The binder covered a mostly nonpolar patch on ACR, an archaeal protein. Loops rich in phenylalanine formed most of this surface, with a tryptophan on a helix at one edge and a lysine on a strand at another. Structures were modelled, and whether a swap helped, hurt or made no difference to binding was decided by computation rather than measurement.

Target sequence: MIRNKTSKKVLARNLKHCHSAWAKGLGCMFTFSMKHALIFHFKKQAYADLHMFFVFHPIDVLWLDGKKRVVDLEKKLLPFTYRSARCKSKFVLEFEPGTIQKTRTKLGDLIYFANNA

Starting binder, a 78-residue minibinder: GLSRRAKRFLRDLARAVREGKSTEHLFRIVAKYEGLSEEERYQVVDAFRTDPEERRLFHRMKLRFLREHGLIDDDDED

This is the structural model for those sequences.
């Protein structure tokens, strides 16, 4: 489960942790729907650019710093789009489209999720 | 109904796959078509889901990506 602690809303009930380079590289590629939220883990804070080149559905994205605060976000990132990272982040979270609006998630919000899954 | 631009996008991808181009080259093609409208993007997606020829292109691109990243062996690719 992923929660926005600031807005007190659930962002996703089902999630998959992606730690390896291959898991992060694959992401949602070659899919037509979002089955679960994704959490991309980075060992060091980095500029995490995203591409939707072969992701065939829109997504909502959160970039988090090491304290799990939202440092950047994108609503409804469309298929065949490249999105440059604006800030360094330690986590990138991908959700079904509409999640950010529904949960009223904003820059600076504190996100909660268990690290051990 | 695909637009002329959406048809050209699919044709460019199909040509690149036939010519054995890398997934990096496929990414360059996708970047070239950044001007596609939201509706055109969904029409292309629908073609990948439902049109037999475009489904074959989708699978070829997927297999190329997986092979290039060591996720399948070269012998597993047709």
């Amino acid at each position: 489960m992923i929660r926005n602690k600031t807005s007190k809303k659930v962002l996703a009930r089902n999630l998959k942790h992606c730690h390896s380079a291959w898991a992060k590289g694959l992401g949602c590629m070659f899919t037509f729907s979002m089955k679960h939220a994704l959490i991309f883990h980075f060992k060091k804070q980095a500029y995490a650019d995203l591409h939707m080149f072969f992701v065939f559905h829109p997504i909502d994205v959160l970039w988090l710093d090491g304290k799990k605060r939202v440092v950047d976000l994108e609503k409804k990132l469309l298929p065949f789009t490249y999105r440059s990272a604006r800030c360094k982040s330690k986590f990138v979270l991908e959700f079904e489209p509409g999640t950010i609006q529904k949960t009223r998630t904003k820059l600076g919000d504190l996100i909660y999720f268990a690290n051990n899954a | 109904g695909l637009s002329r631009r959406a048809k050209r996008f699919l044709r460019d991808l199909a040509r690149a796959v036939r010519e054995g181009k890398s997934t990096e080259h496929l990414f360059r093609i996708v970047a070239k078509y950044e001007g596609l409208s939201e509706e055109e993007r969904y029409q292309v997606v629908d073609a990948f889901r439902t049109d037999p020829e475009e489904r074959r292109l989708f699978h070829r691109m997927k297999l190329r990506f997986l092979r290039e990243h060591g996720l399948i062996d070269d012998d597993d690719e047709d």

The binder met this patch with four helices. The first two faced target H51, F53, F54 and F80. The third ran from target K76 past L78 to F32 and F56, and the fourth lay against target M29, F30 and their aromatic neighbours. Each mutant was built from the current lead, initially the starting design, and compared with it. All swaps were in the binder.

E38F was predicted to weaken binding greatly. In the third helix, E38 had formed a salt bridge with target K76 and rested against L78. The mutant could not be placed reliably on the target, so its contacts were unknown. Phenylalanine removed the charge and added a rigid ring, and this result alone could not separate the two effects.

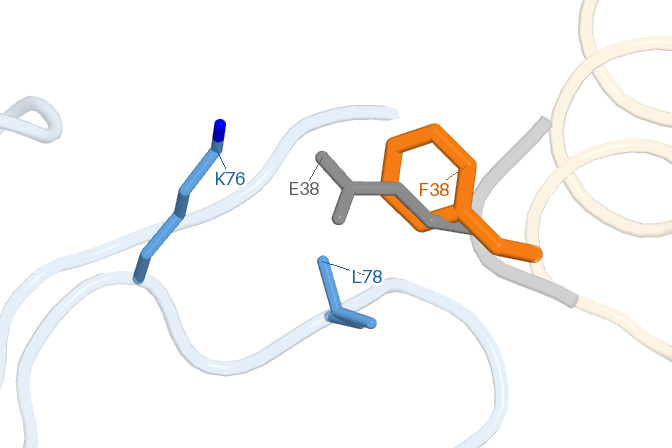
E38F beside target K76 and L78, with the old side chain in gray, the new one in orange and target residues in blue. Dashes in these pictures mark polar contacts in a single prediction; the text counts only contacts that most of the models share.

F9R left predicted affinity about the same. F9, in the first helix, had touched target F80, whereas the arginine made no lasting contact. Elsewhere, binder A31 gained contact with target F53, Y33 with F80 and E34 with T81. Binder R41 lost its contact with L78 and its hydrogen bond to the F80 backbone, and binder F48 parted from F80. These gains and losses may have cancelled, and the swap was not kept.

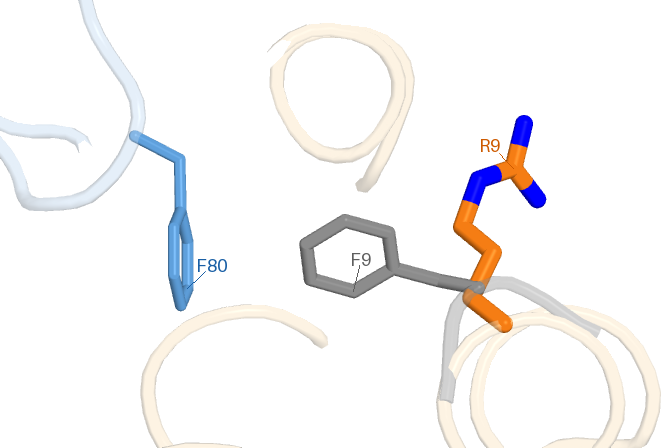
F9R near target F80.

With R41K, predicted affinity fell. From the third helix, R41 had lain against target L78 and F80 while hydrogen bonding to T81 and to the backbone of P79 and F80. No dependable model of the mutant complex emerged. Lysine preserved the charge, but its single amino group probably could not replace the broad, flat guanidinium group, which can reach several acceptors at once.

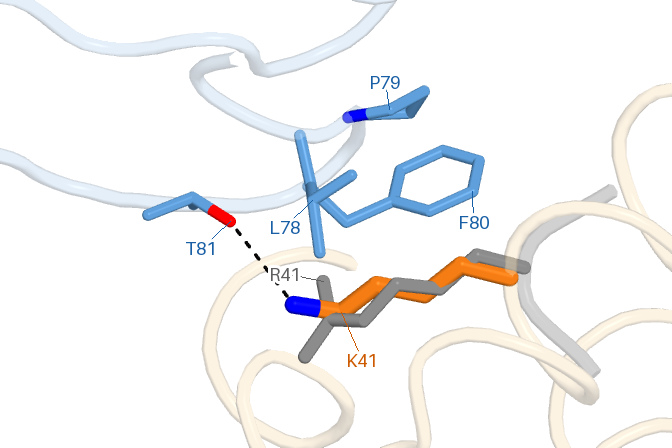
R41K with target L78, P79, F80 and T81.

K62F was predicted to weaken binding. K62, in the fourth helix, had rested against target F30, as a lysine can through its methylene groups. Pairing two phenylalanines might look attractive, but the mutant's position on the target was uncertain. A rigid ring may have fitted less easily than a slender, flexible chain.

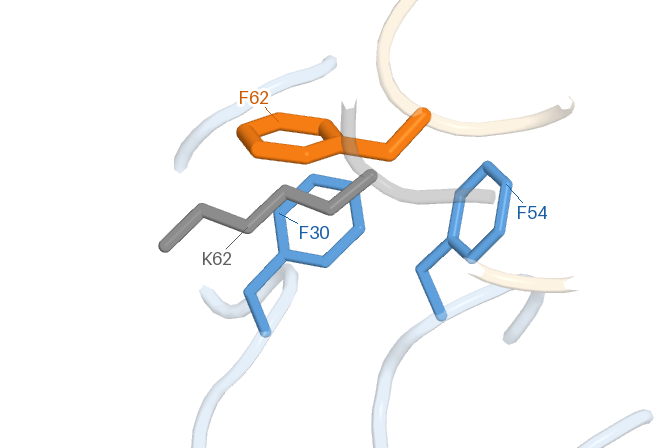
K62F with target F30 and F54.

For R41Y, predicted affinity was much lower. The arginine's hydrogen bonds to the target loop from P79 to T81 had relied on a long side chain with several donors. Tyrosine offered only a hydroxyl on a stiff ring, which was probably a poor substitute, although the model was too uncertain to show where it lay.

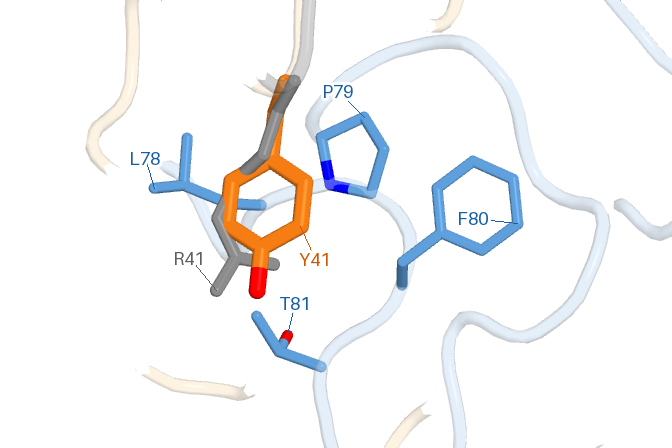
R41Y with target L78, P79, F80 and T81.

F27A lowered predicted affinity. This phenylalanine in the second helix had touched target H51, F53 and F54. The mutant had no well-defined binding position, but a methyl group could hardly span those rings, so lost nonpolar contact was the likely cause.

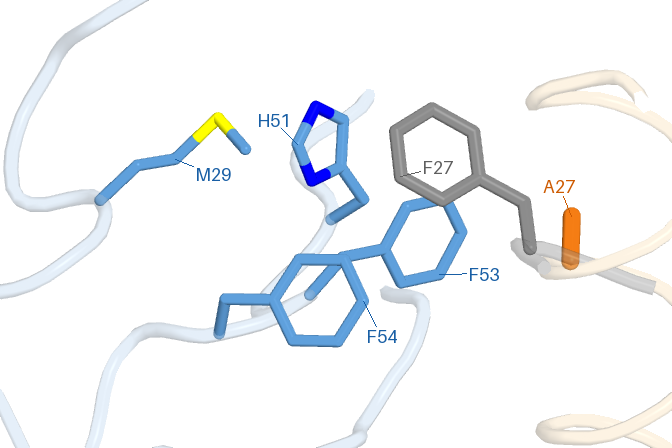
F27A with target M29, H51, F53 and F54.

R41M+K62V+L71R was predicted to weaken binding sharply. Methionine removed the hydrogen bond donors of R41, valine shortened the side chain facing target F30, and arginine put a charge where L71, in a binder loop, had met target W22. The complex could not be modelled reliably, and the loss could not be assigned to any one swap.

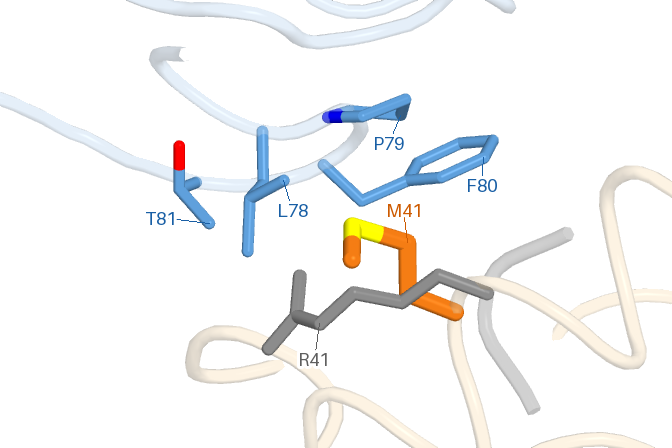
The R41M swap with target L78, P79, F80 and T81.

Predicted affinity fell with F27L+K62R+L66E. Leucine offered a smaller surface to target H51, F53 and F54, and arginine enlarged the charged group near F30. L66, in the fourth helix, had made no regular contact with the target. With the mutant's placement in doubt, the separate effects of these swaps remained unknown.

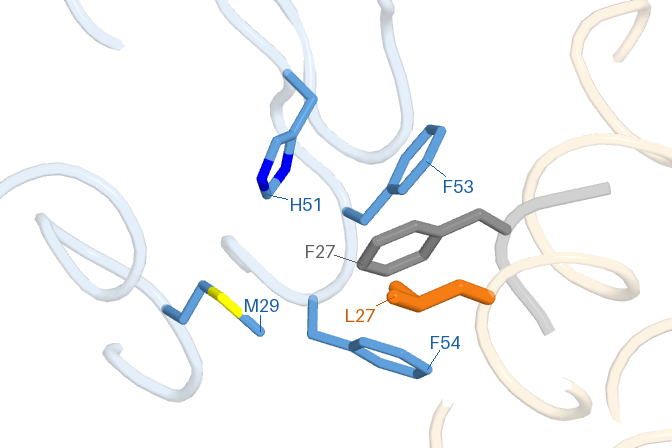
The F27L swap with target M29, H51, F53 and F54.

F9Y was predicted to weaken binding. It added only a hydroxyl to the ring that had touched target F80, yet the mutant gave no trustworthy complex. Since arginine had been tolerated here, a simple need for a nonpolar residue did not fit, and the contacts left the result unexplained.

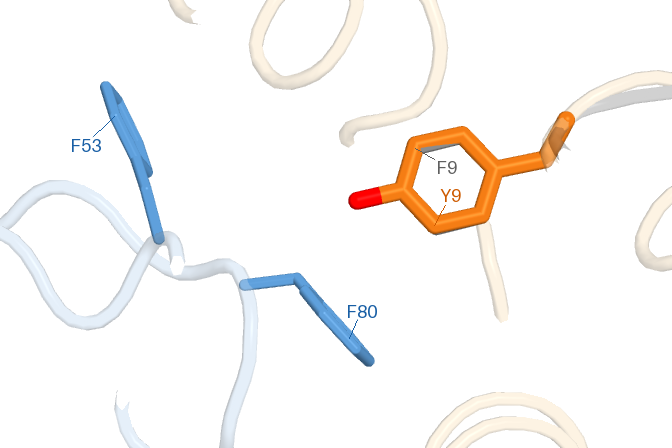
F9Y laid onto the earlier design's pose, with target F53 and F80.

With E38Y, predicted affinity dropped steeply. As with phenylalanine, a ring replaced the glutamate beside target K76 and L78, and the binding position became uncertain. The hydroxyl brought no evident rescue, suggesting that aromatic bulk suited this edge poorly.

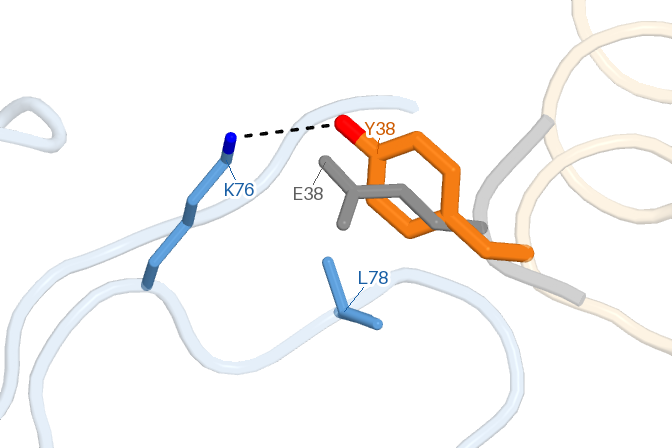
E38Y beside target K76 and L78.

For K62W, predicted affinity was far lower. The largest aromatic side chain replaced the lysine that had lain against target F30, and no reliable arrangement was found. The loss exceeded that with phenylalanine, consistent with limited room at this position.

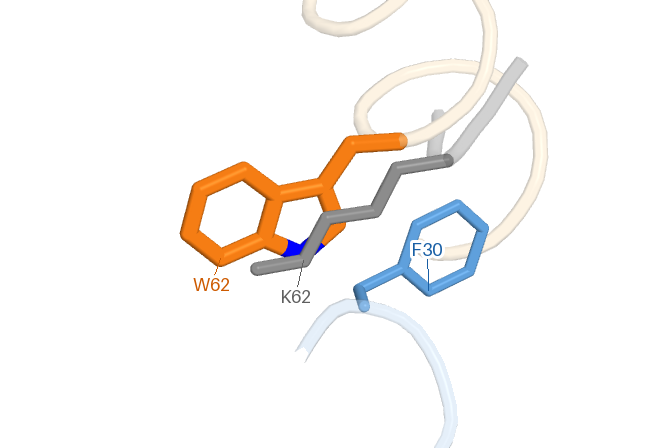
K62W beside target F30.

F58L was predicted to strengthen binding. In the fourth helix, F58 had touched target F30, F32 and F56, and leucine retained all of these partners. The contacts therefore did not explain the gain, though a nonaromatic side chain may have settled more easily among the target's rings. This mutant became the current lead.

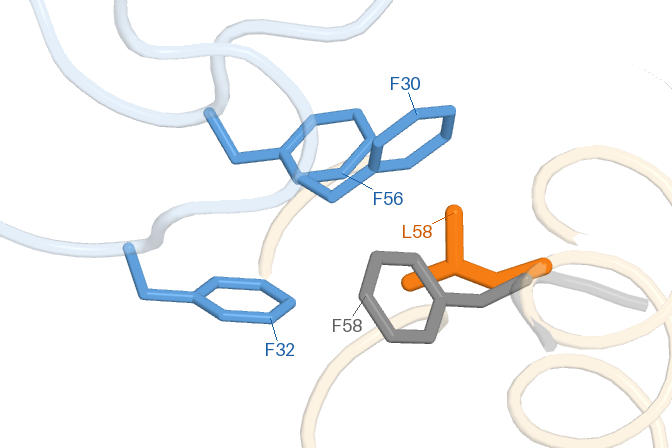
F58L with target F30, F32 and F56.

E38D lowered predicted affinity. Aspartate, shorter by one methylene group, still touched target L78 but lost the salt bridge with K76. Binder R41 also lost its hydrogen bond to target T81. Keeping the charge was thus not enough, and the disturbance to the neighbouring arginine may have contributed to the decline.

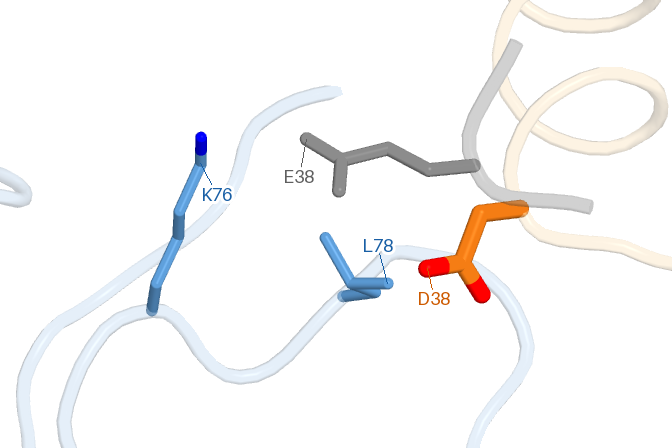
E38D beside target K76 and L78.

Predicted affinity rose with L58R. Arginine stayed against target F32 and F56 but gave up the leucine's contact with F30. Its flexible chain and guanidinium group can both lie against aromatic rings, and a cation–π attraction was one possible, unconfirmed reason for the gain. R58 was carried forward in the current lead.

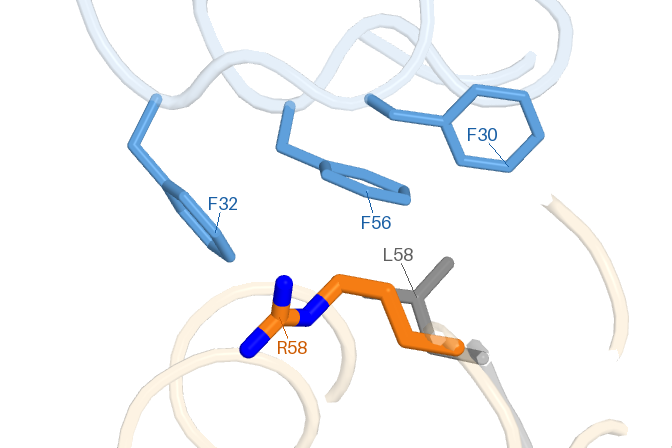
L58R with target F30, F32 and F56.

E24A+E38V+H69M was predicted to strengthen binding. Position 24, in the second helix, stayed clear of the target before and after. V38 kept the contact with target L78 but could form no salt bridge with K76. In the fourth helix, M69 reached target W22, with which histidine had made no regular contact, and binder M61 gained contact with target F30.

The added nonpolar contacts offered a plausible explanation, but no swap was tested alone. The salt bridge was evidently dispensable in this combination, so its loss was unlikely to be the whole reason for the earlier declines at position 38. All three swaps joined the current lead.

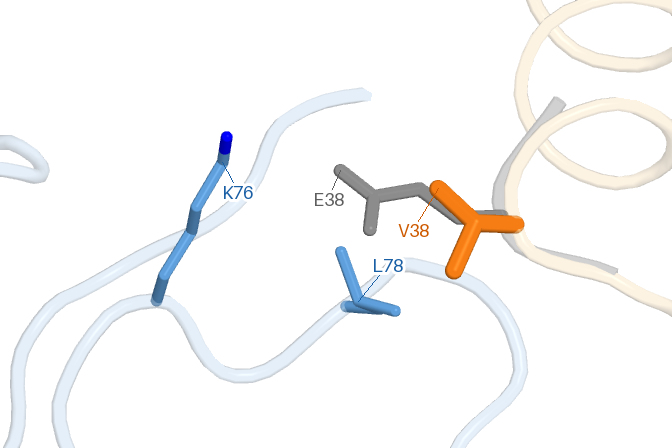
The E38V swap beside target K76 and L78.

R49K left predicted affinity essentially unchanged. At this position in the third helix, arginine and lysine both rested against target F32. Unlike R41, R49 had made no hydrogen bonds to the target, which may explain why the same exchange was tolerated here. The current lead retained arginine.

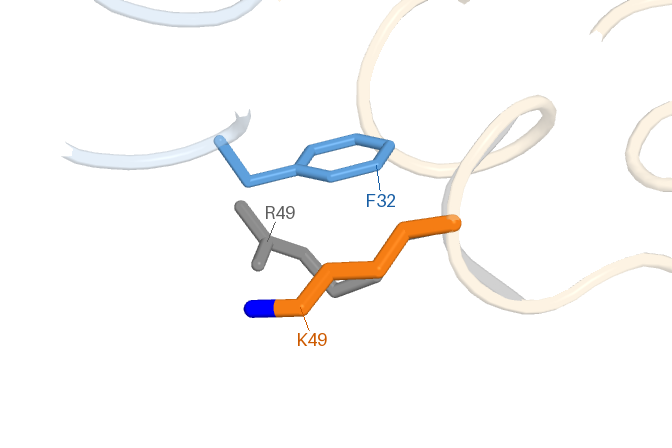
R49K beside target F32.

With V45F, predicted affinity fell a long way. V45, in the third helix, had been surrounded by target F32, F56, P79 and F80. The mutant could not be positioned with any certainty. Valine probably filled the available space already, leaving no room for a phenyl ring.

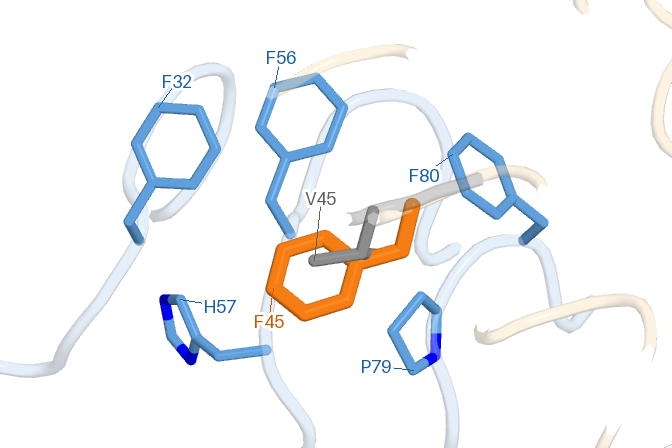
V45F with target F32, F56, H57, P79 and F80.

The best design overall carried E24A+E38V+F58R+H69M relative to the start. Its predicted affinity was much higher, and its interface was modelled with confidence.

Final binder: GLSRRAKRFLRDLARAVREGKSTAHLFRIVAKYEGLSVEERYQVVDAFRTDPEERRLRHRMKLRFLREMGLIDDDDED

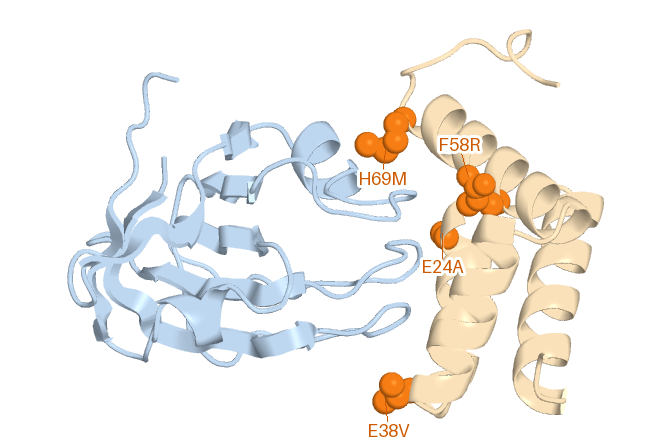
The final complex, with the target in pale blue, the binder in pale orange and side chains that differ from the start as orange spheres.

For this target, the predictions favored a closely fitted nonpolar surface with one hydrogen bonding anchor. That anchor was binder R41, which bonded to the target loop from P79 to T81, and every mutant that replaced it had lower predicted affinity. The large ring of binder F27 was favored against target H51, F53 and F54, and the compact V45 among F32, F56, P79 and F80. Binder V30, F48, M61 and F65 supplied further nonpolar contact, though they were never varied.

Near target F30, F32 and F56, the predictions favored long, flexible, positively charged side chains: arginine at binder position 58, lysine at 62, and either at 49. At the edges, valine at 38 against target L78 and methionine at 69 against W22 were favored as part of a combination. The swaps to avoid were new aromatic rings at 38, 41, 45 and 62, along with tyrosine at 9, alanine at 27, aspartate at 38 and lysine at 41. Although the target surface was rich in rings, every swap that introduced an aromatic residue was predicted to weaken binding.